Fitting a helical minibinder to ribonuclease VapC

The starting design was an 89-residue minibinder that laid its third helix across a patch of strands, loops and helices on its target, ribonuclease VapC. Every structure here was predicted, and every verdict on binding was computed from those structures rather than measured.

Target sequence: MKVLDANFLIDYLNGEPAVERYYEANDGDREVWIAPAPAYAEALVGVGNLPDASVDDAIGALAWTEVYAVDEAVSEEAGYVADEVGAEGPFLDGVDATVAAVGRELDSPVVSADGDLTHDETRKVVEVENYRSPDPKR

Starting binder: SSIEEDAEEFYNLVKEAAEGKVSIEEVLKFMDYLVSRYKDTKPMKEALIALYVAVRRGVKSGDNEEMLKKVKEILEKLKNAYRDYLASQ

A model of the two together, with the target as the first chain:
């Protein structure tokens, strides 16, 4: 499984070539793509804030993802992730920490180009693949 | 192998892991096999996701009886979702 951050979902909706290349390189039609509910919500809110964009169309365009609901256990795990990244790492915001927590819960890489999620200290805590990098696992 | 055989093998693997006879890594590798084979519909994907969660949380809590009960229930859902998929082909 692969766990998607909000920027991946936004880049997909915008037709970013880096997303398409990553999808094709990672067996996209045969993979299970996880959208944590906070990341899914952030992407849809981004659409809703645009005057000429349709949230209904974005929901339809993201139907290939499995939206993962965040319960108490995942919420607590997000706190532990942020604590383990610690003073030497970035301040993970609530959405980034939750995305990483879902990645740990599912034993699955987080797909992100975000500087905080791709940070070396974050990578010690959860697997991260950068879809904008020539070598996503580095 | 059939879905019935795969589900039985997975259940037994989780049970052996609960008894300390196999590693959690072996259970997770078998999960990857189940995902590769049984992900054709949303209900099947939902069951596979729930199966990961049941195993990971069960190992962390140490409540093996509750974990095995949940795994068994979820495997029935996966089997039913797969049978519905085959009937729709």
């Amino acid at each position: 499984m692969k766990v998607l951050d909000a920027n991946f979902l936004i880049d997909y909706l915008n037709g970013e070539p880096a997303v398409e290349r990553y999808y094709e390189a990672n067996d996209g039609d045969r993979e299970v793509w996880i959208a944590p509910a906070p990341a899914y919500a952030e992407a849809l809110v981004g659409v809703g804030n645009l005057p000429d964009a349709s949230v209904d169309d974005a929901i339809g365009a993201l139907a290939w993802t499995e939206v993962y609901a965040v319960d108490e256990a995942v919420s607590e795990e997000a706190g532990y992730v942020a604590d383990e990244v610690g003073a030497e790492g970035p301040f993970l915001d609530g959405v980034d920490a939750t995305v990483a927590a879902v990645g740990r819960e599912l034993d699955s890489p987080v797909v992100s180009a975000d500087g905080d999620l791709t940070h070396d200290e974050t990578r010690k805590v959860v697997e991260v693949e950068n879809y904008r990098s020539p070598d996503p696992k580095r | 192998s059939s879905i019935e055989e795969d589900a039985e093998e997975f259940y037994n693997l989780v049970k052996e892991a609960a008894e300390g006879k196999v590693s959690i890594e072996e259970v997770l590798k078998f999960m990857d096999y189940l995902v590769s084979r049984y992900k054709d519909t949303k209900p099947m994907k939902e069951a596979l996701i729930a199966l990961y969660v049941a195993v990971r949380r069960g190992v962390k809590s140490g409540d093996n009886e509750e974990m095995l009960k949940k795994v068994k229930e979820i495997l029935e859902k996966l089997k039913n979702a797969y049978r519905d998929y085959l009937a729709s082909q």

At the centre, binder Ile49, Tyr52 and Val53 covered a largely hydrophobic surface including target Met1, Ile34, Tyr68 and Leu106. On one side, binder Lys42 and Lys45 formed salt bridges with target Glu66. On the other, binder Arg57 paired with target Asp71 and Glu105, and binder Lys60 with target Glu77. Each new design was made from the best so far, the incumbent, and compared with it.

The first design carried p.Lys42Gln + p.Ile49Met. Besides its salt bridge, Lys42 had hydrogen-bonded to the backbone of target Ala63 and Thr65, while Ile49 sat among target Met1, Ile34, Glu66 and Tyr68. Against the incumbent, predicted binding was judged worse. No reliable pose emerged, and either mutation could have been responsible.

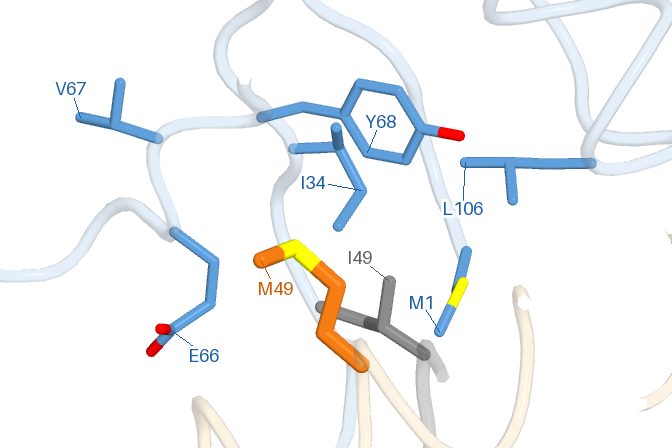
The p.Ile49Met site, with the old side chain gray, the new one orange, and target residues including Met1, Ile34 and Tyr68 blue. Throughout, dashed lines are the polar contacts of just the one model drawn; the text counts only contacts that most of the models share.

Next, p.Lys42Ala alone trimmed the lysine that reached target Ala63, Thr65 and Glu66. Predicted affinity stood below the incumbent's. The binder again could not be placed with confidence, suggesting that the lysine's polar contacts helped anchor it.

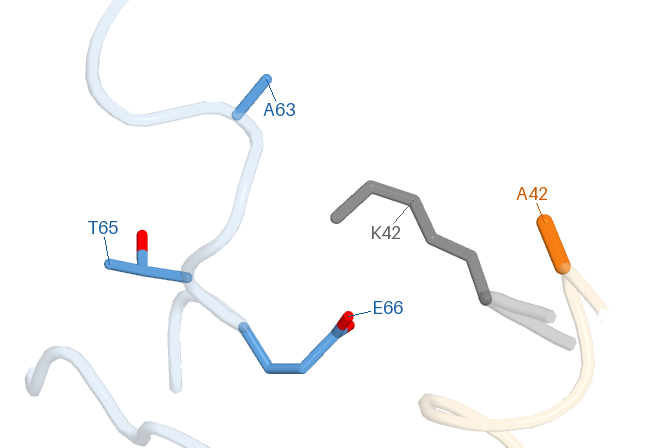
The p.Lys42Ala site beside target Ala63, Thr65 and Glu66.

In p.Ile49Met + p.Tyr52Glu, the central isoleucine changed along with a tyrosine that rested on target Met1 and Leu106. The modelled hold on the target was weaker, with no dependable pose. A carboxylate is costly to bury against hydrophobic groups, though the methionine may also have contributed.

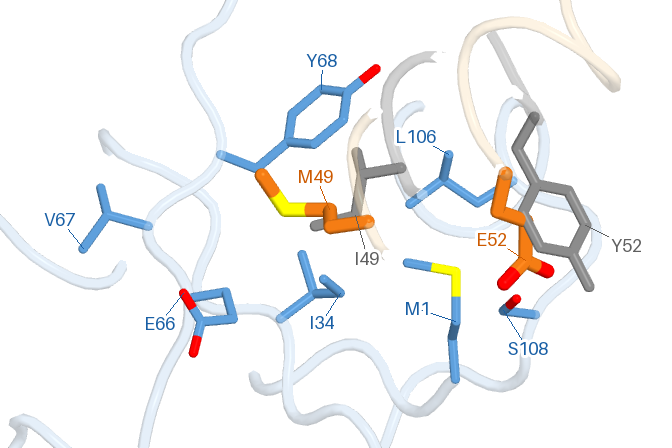
The p.Ile49Met + p.Tyr52Glu sites near target Met1, Ile34, Tyr68 and Leu106.

The p.Leu28Lys + p.Tyr52Trp design replaced that same tyrosine and a second-helix leucine lying against target Asp107. Its predicted binding was judged far better, and it became the incumbent. Lys28 made a salt bridge with target Asp107 and a hydrogen bond to its backbone. Trp52 kept the tyrosine's contacts and added a hydrogen bond to the backbone of target Leu106. Both plausibly helped, one by complementing an acid and the other by combining a broad ring with a hydrogen-bond donor.

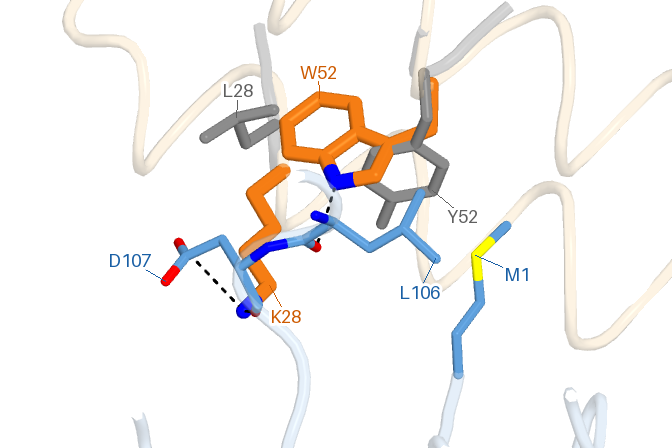
The p.Leu28Lys + p.Tyr52Trp sites with target Met1, Leu106 and Asp107.

The mutation p.Asp40Trp altered a loop residue with no consistent target contact. Computed affinity stood above the incumbent's, and the change was carried forward. The tryptophan found no lasting partner either. Binder Val35 and Ser36 gained contacts while Lys28 lost its salt bridge, so the binder may have settled differently, but no direct contact explained the gain.

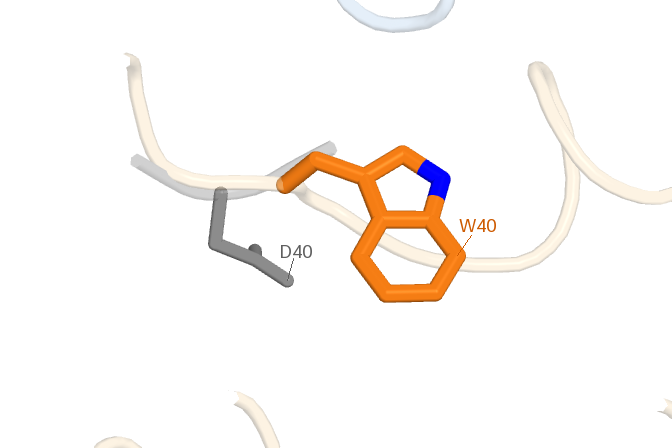
The p.Asp40Trp site, with no target residue near enough to draw.

With p.Lys45Arg, at a lysine now lying against target Val32 and Glu66, the predicted hold was essentially unchanged, and the incumbent stayed. Arginine kept both contacts and added a salt bridge to target Glu66, apparently worth little where the side chain was already positive.

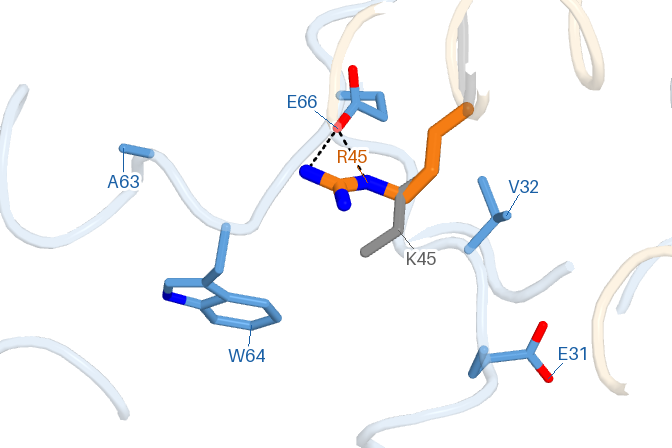
The p.Lys45Arg site near target Glu31, Val32 and Glu66.

The p.Lys39Asp + p.Val53Lys design changed a loop lysine that grazed target Arg30 and a valine resting on target Tyr68. Set against the incumbent, its predicted binding was better, and both mutations were kept. Asp39 formed a salt bridge with target Arg30, while Lys53 preserved the tyrosine contact. Removing a positive charge near an arginine may have helped, as may adding one near the target's acids.

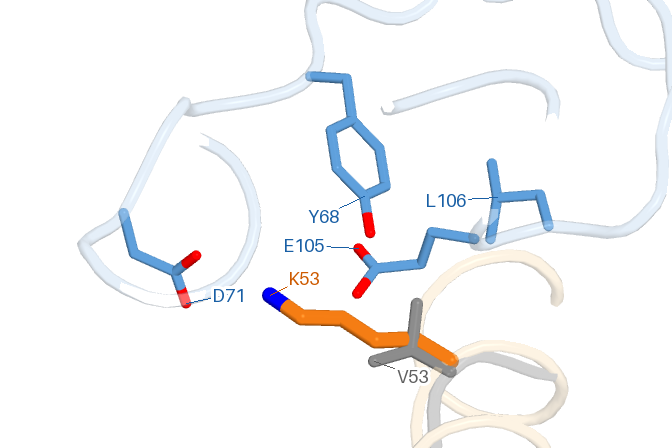
The p.Val53Lys site among target Tyr68, Asp71, Glu105 and Leu106.

Then p.Arg56Tyr replaced an arginine that hydrogen-bonded to the backbone of target Arg104 and Glu105 and leaned on target Glu105 and Asp107. Expected affinity fell below the incumbent's. Tyrosine retained only the packing against target Glu105, probably because its single hydroxyl could not reproduce arginine's fan of hydrogen-bond donors.

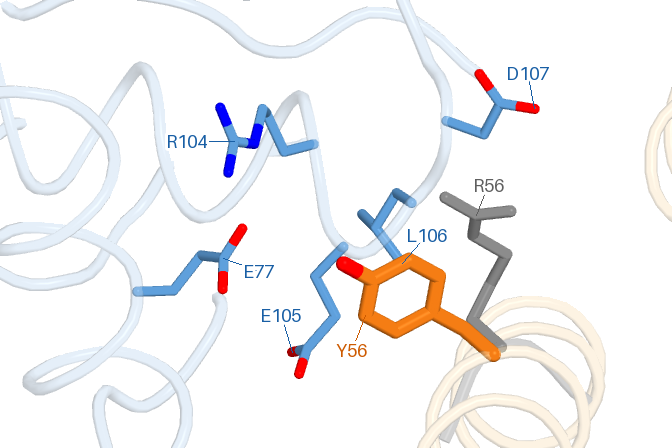
The p.Arg56Tyr site beside target Arg104, Glu105 and Asp107.

In p.Lys45Trp, an aromatic ring replaced the lysine over target Val32 and Glu66. The modelled hold was far weaker. Tryptophan touched the same residues, but binder Val35 lost contact with target Met1 and Glu31. Added bulk and lost positive charge were both plausible causes, consistent with flexible, charged arginine being tolerated.

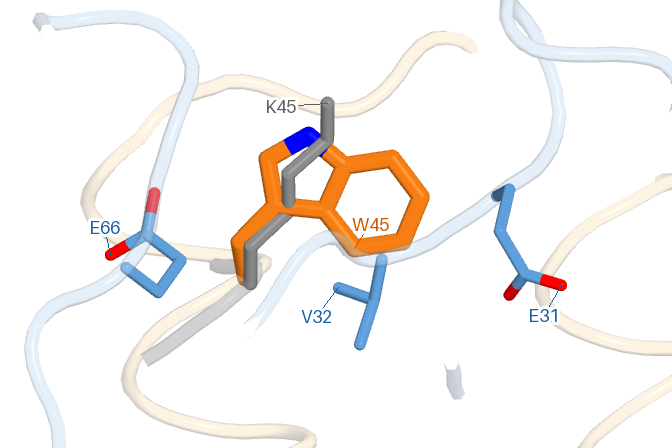
The p.Lys45Trp site with target Glu31, Val32 and Glu66.

The p.Glu46His + p.Arg56Tyr design changed a glutamate close to the like-charged target Glu66, together with the backbone-binding arginine. Its computed binding was judged far worse than the incumbent's. His46 made no persistent contact, and Tyr56 again lacked the hydrogen bonds. The drop exceeded that of p.Arg56Tyr alone, so histidine seemed to add harm despite removing an apparent repulsion. The contacts did not show why.

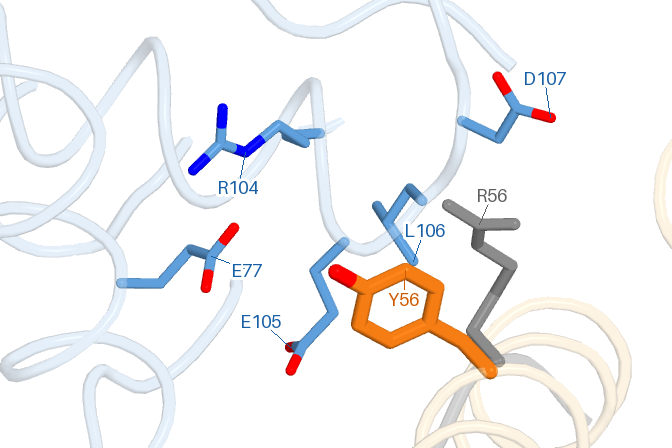
The p.Arg56Tyr site in the double mutant, near target Glu77, Arg104 and Glu105.

With p.Asp39Asn + p.Arg56Lys, similar side chains replaced the aspartate paired with target Arg30 and the arginine bound to target Arg104 and Glu105. Predicted affinity stood below the incumbent's. Asn39 only brushed the aspartate's old partner, and Lys56 traded the backbone hydrogen bonds for a salt bridge with target Asp107. Charge alone seemed insufficient at position 56, although the second mutation clouded that reading.

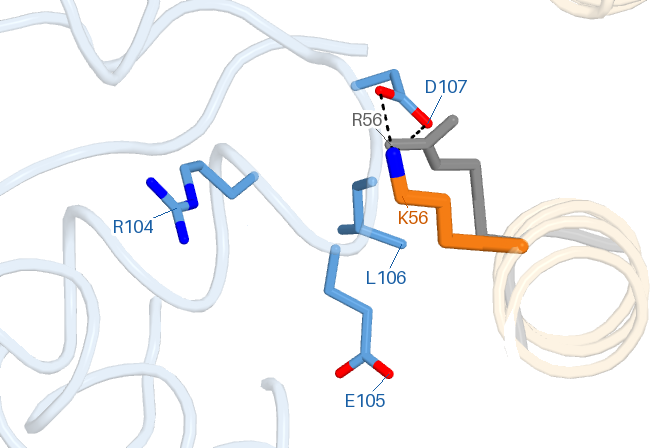
The p.Arg56Lys site beside target Arg104, Glu105, Leu106 and Asp107.

In p.Trp52Asp + p.Lys53Leu, the tryptophan on target Met1 and Leu106 changed along with the lysine on target Tyr68. The predicted hold was far weaker, and no trustworthy pose was found. Neither mutation was isolated, but both designs with an acid at position 52 had now lost ground, as might be expected over a hydrophobic patch.

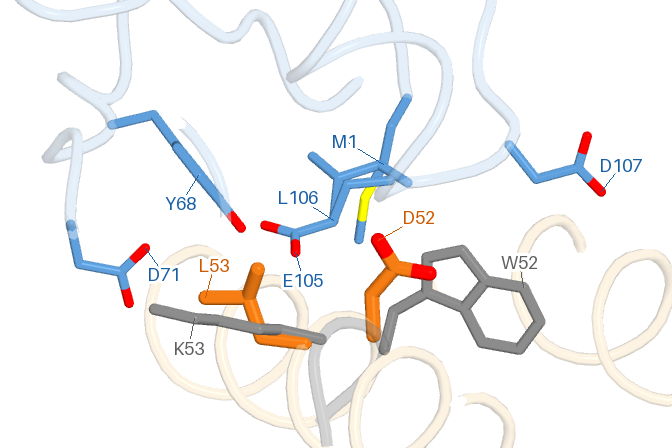
The p.Trp52Asp + p.Lys53Leu variant laid onto the incumbent's pose, near target Met1, Tyr68 and Leu106.

The p.Met31Val + p.Lys42Leu design altered a methionine that skimmed target Met1 and the lysine engaging target Ala63, Thr65 and Glu66. Compared with the incumbent, its modelled binding was worse. Val31 remained marginal, while Leu42 settled against target Trp64 without any of the lysine's polar bonds. Their loss was the likelier cause, given the alanine result.

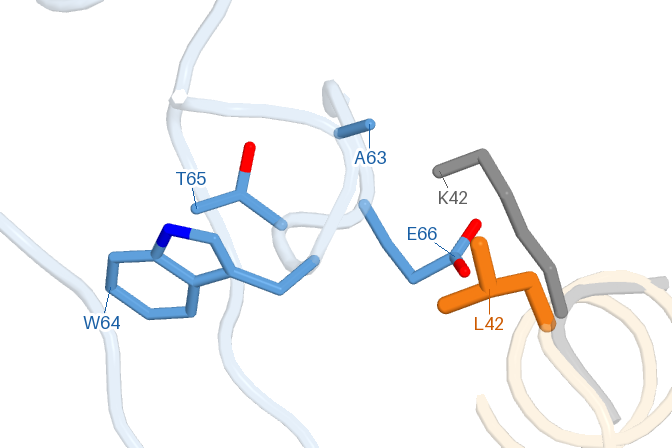
The p.Lys42Leu site with target Ala63, Trp64, Thr65 and Glu66.

Next came p.Asp32Glu + p.Arg56Leu, at an aspartate just reaching target Met1 and the arginine bonded to the target backbone. Computed affinity stood below the incumbent's. Glu32 had no stable contact, and Leu56 lay against target Leu106 and Asp107. Like tyrosine and lysine, leucine lacked the backbone hydrogen bonds, which pointed to a shared cause.

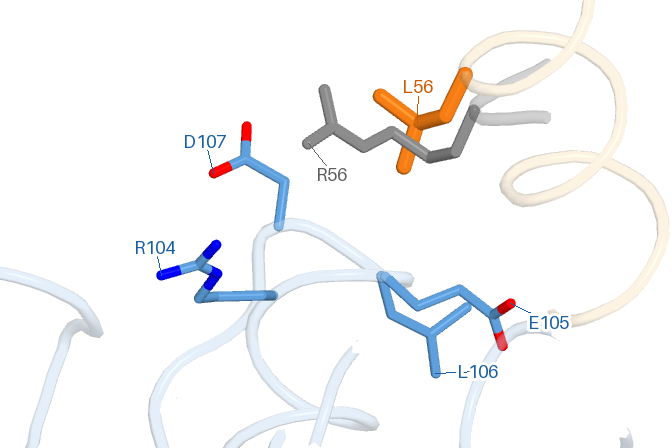
The p.Arg56Leu site near target Arg104, Glu105, Leu106 and Asp107.

In p.Asp39Ser, serine replaced the aspartate paired with target Arg30. The expected hold was about the same, and the incumbent was retained. Serine hardly reached the arginine, so the salt bridge appeared dispensable. The earlier gain may have owed more to removing Lys39 or introducing Lys53 in the binder.

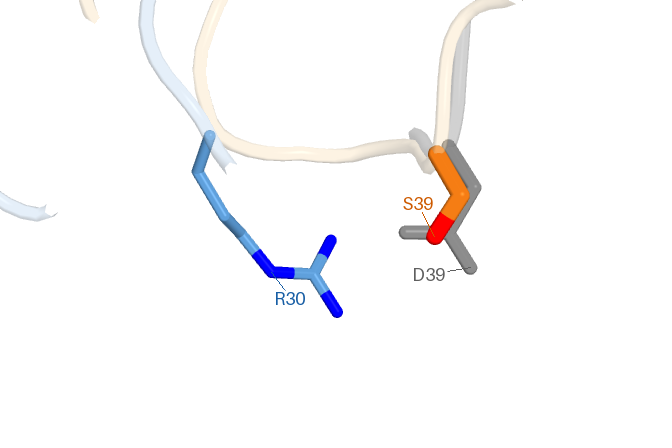
The p.Asp39Ser site beside target Arg30.

The p.Lys28Val design changed the lysine resting against target Asp107. Its predicted binding was judged far worse than the incumbent's. Valine made no sustained contact, and binder Lys45, Lys53 and Arg56 also lost interactions. A short, uncharged side chain probably could not secure this acidic edge.

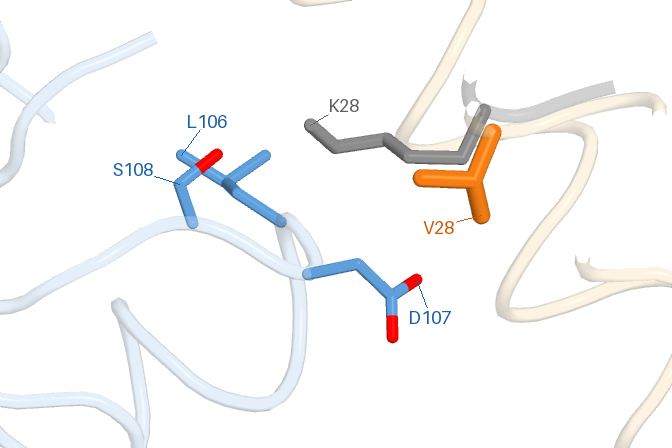
The p.Lys28Val site near target Leu106, Asp107 and Ser108.

The best design overall carried p.Leu28Lys + p.Lys39Asp + p.Asp40Trp + p.Tyr52Trp + p.Val53Lys. Its interface was modelled with confidence, and its predicted binding was far better than the starting design's.

Final binder: SSIEEDAEEFYNLVKEAAEGKVSIEEVKKFMDYLVSRYDWTKPMKEALIALWKAVRRGVKSGDNEEMLKKVKEILEKLKNAYRDYLASQ

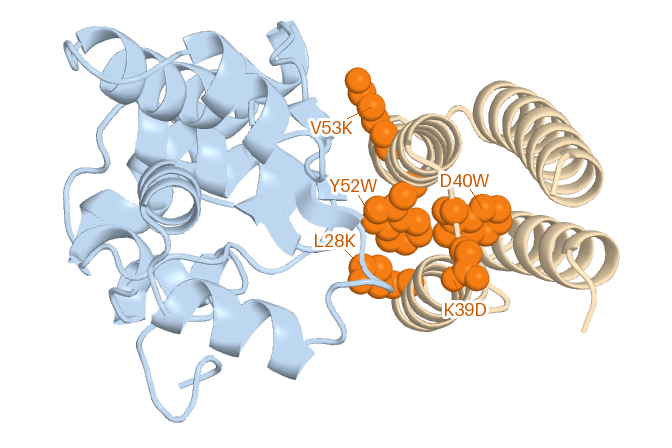
The final complex, with the target pale blue, the binder pale orange and side chains that differ from the start as orange spheres.

Against this face of VapC, the predictions favored a hydrophobic centre flanked by long, positive side chains. In the centre, binder Val35, Ile49 and Trp52 together covered target Met1, Val32, Ile34, Tyr68 and Leu106, although none was changed on its own. Single mutations gave firmer support to the binder's flanks: Lys42 for target Glu66 and the neighbouring backbone, Arg56 for the backbone of target Arg104 and Glu105, Lys28 for target Asp107, and lysine or arginine at position 45. Binder Arg57 and Lys60 supplied further salt bridges but were never varied.

In the binder's loop, the predictions accepted aspartate or serine at 39 and preferred tryptophan to aspartate at 40, for unclear reasons. They disfavored designs with an acid at 52, a bulky ring at 45, valine at 28 or any tested replacement for Lys42 or Arg56, and gave no support to methionine at 49 or histidine at 46.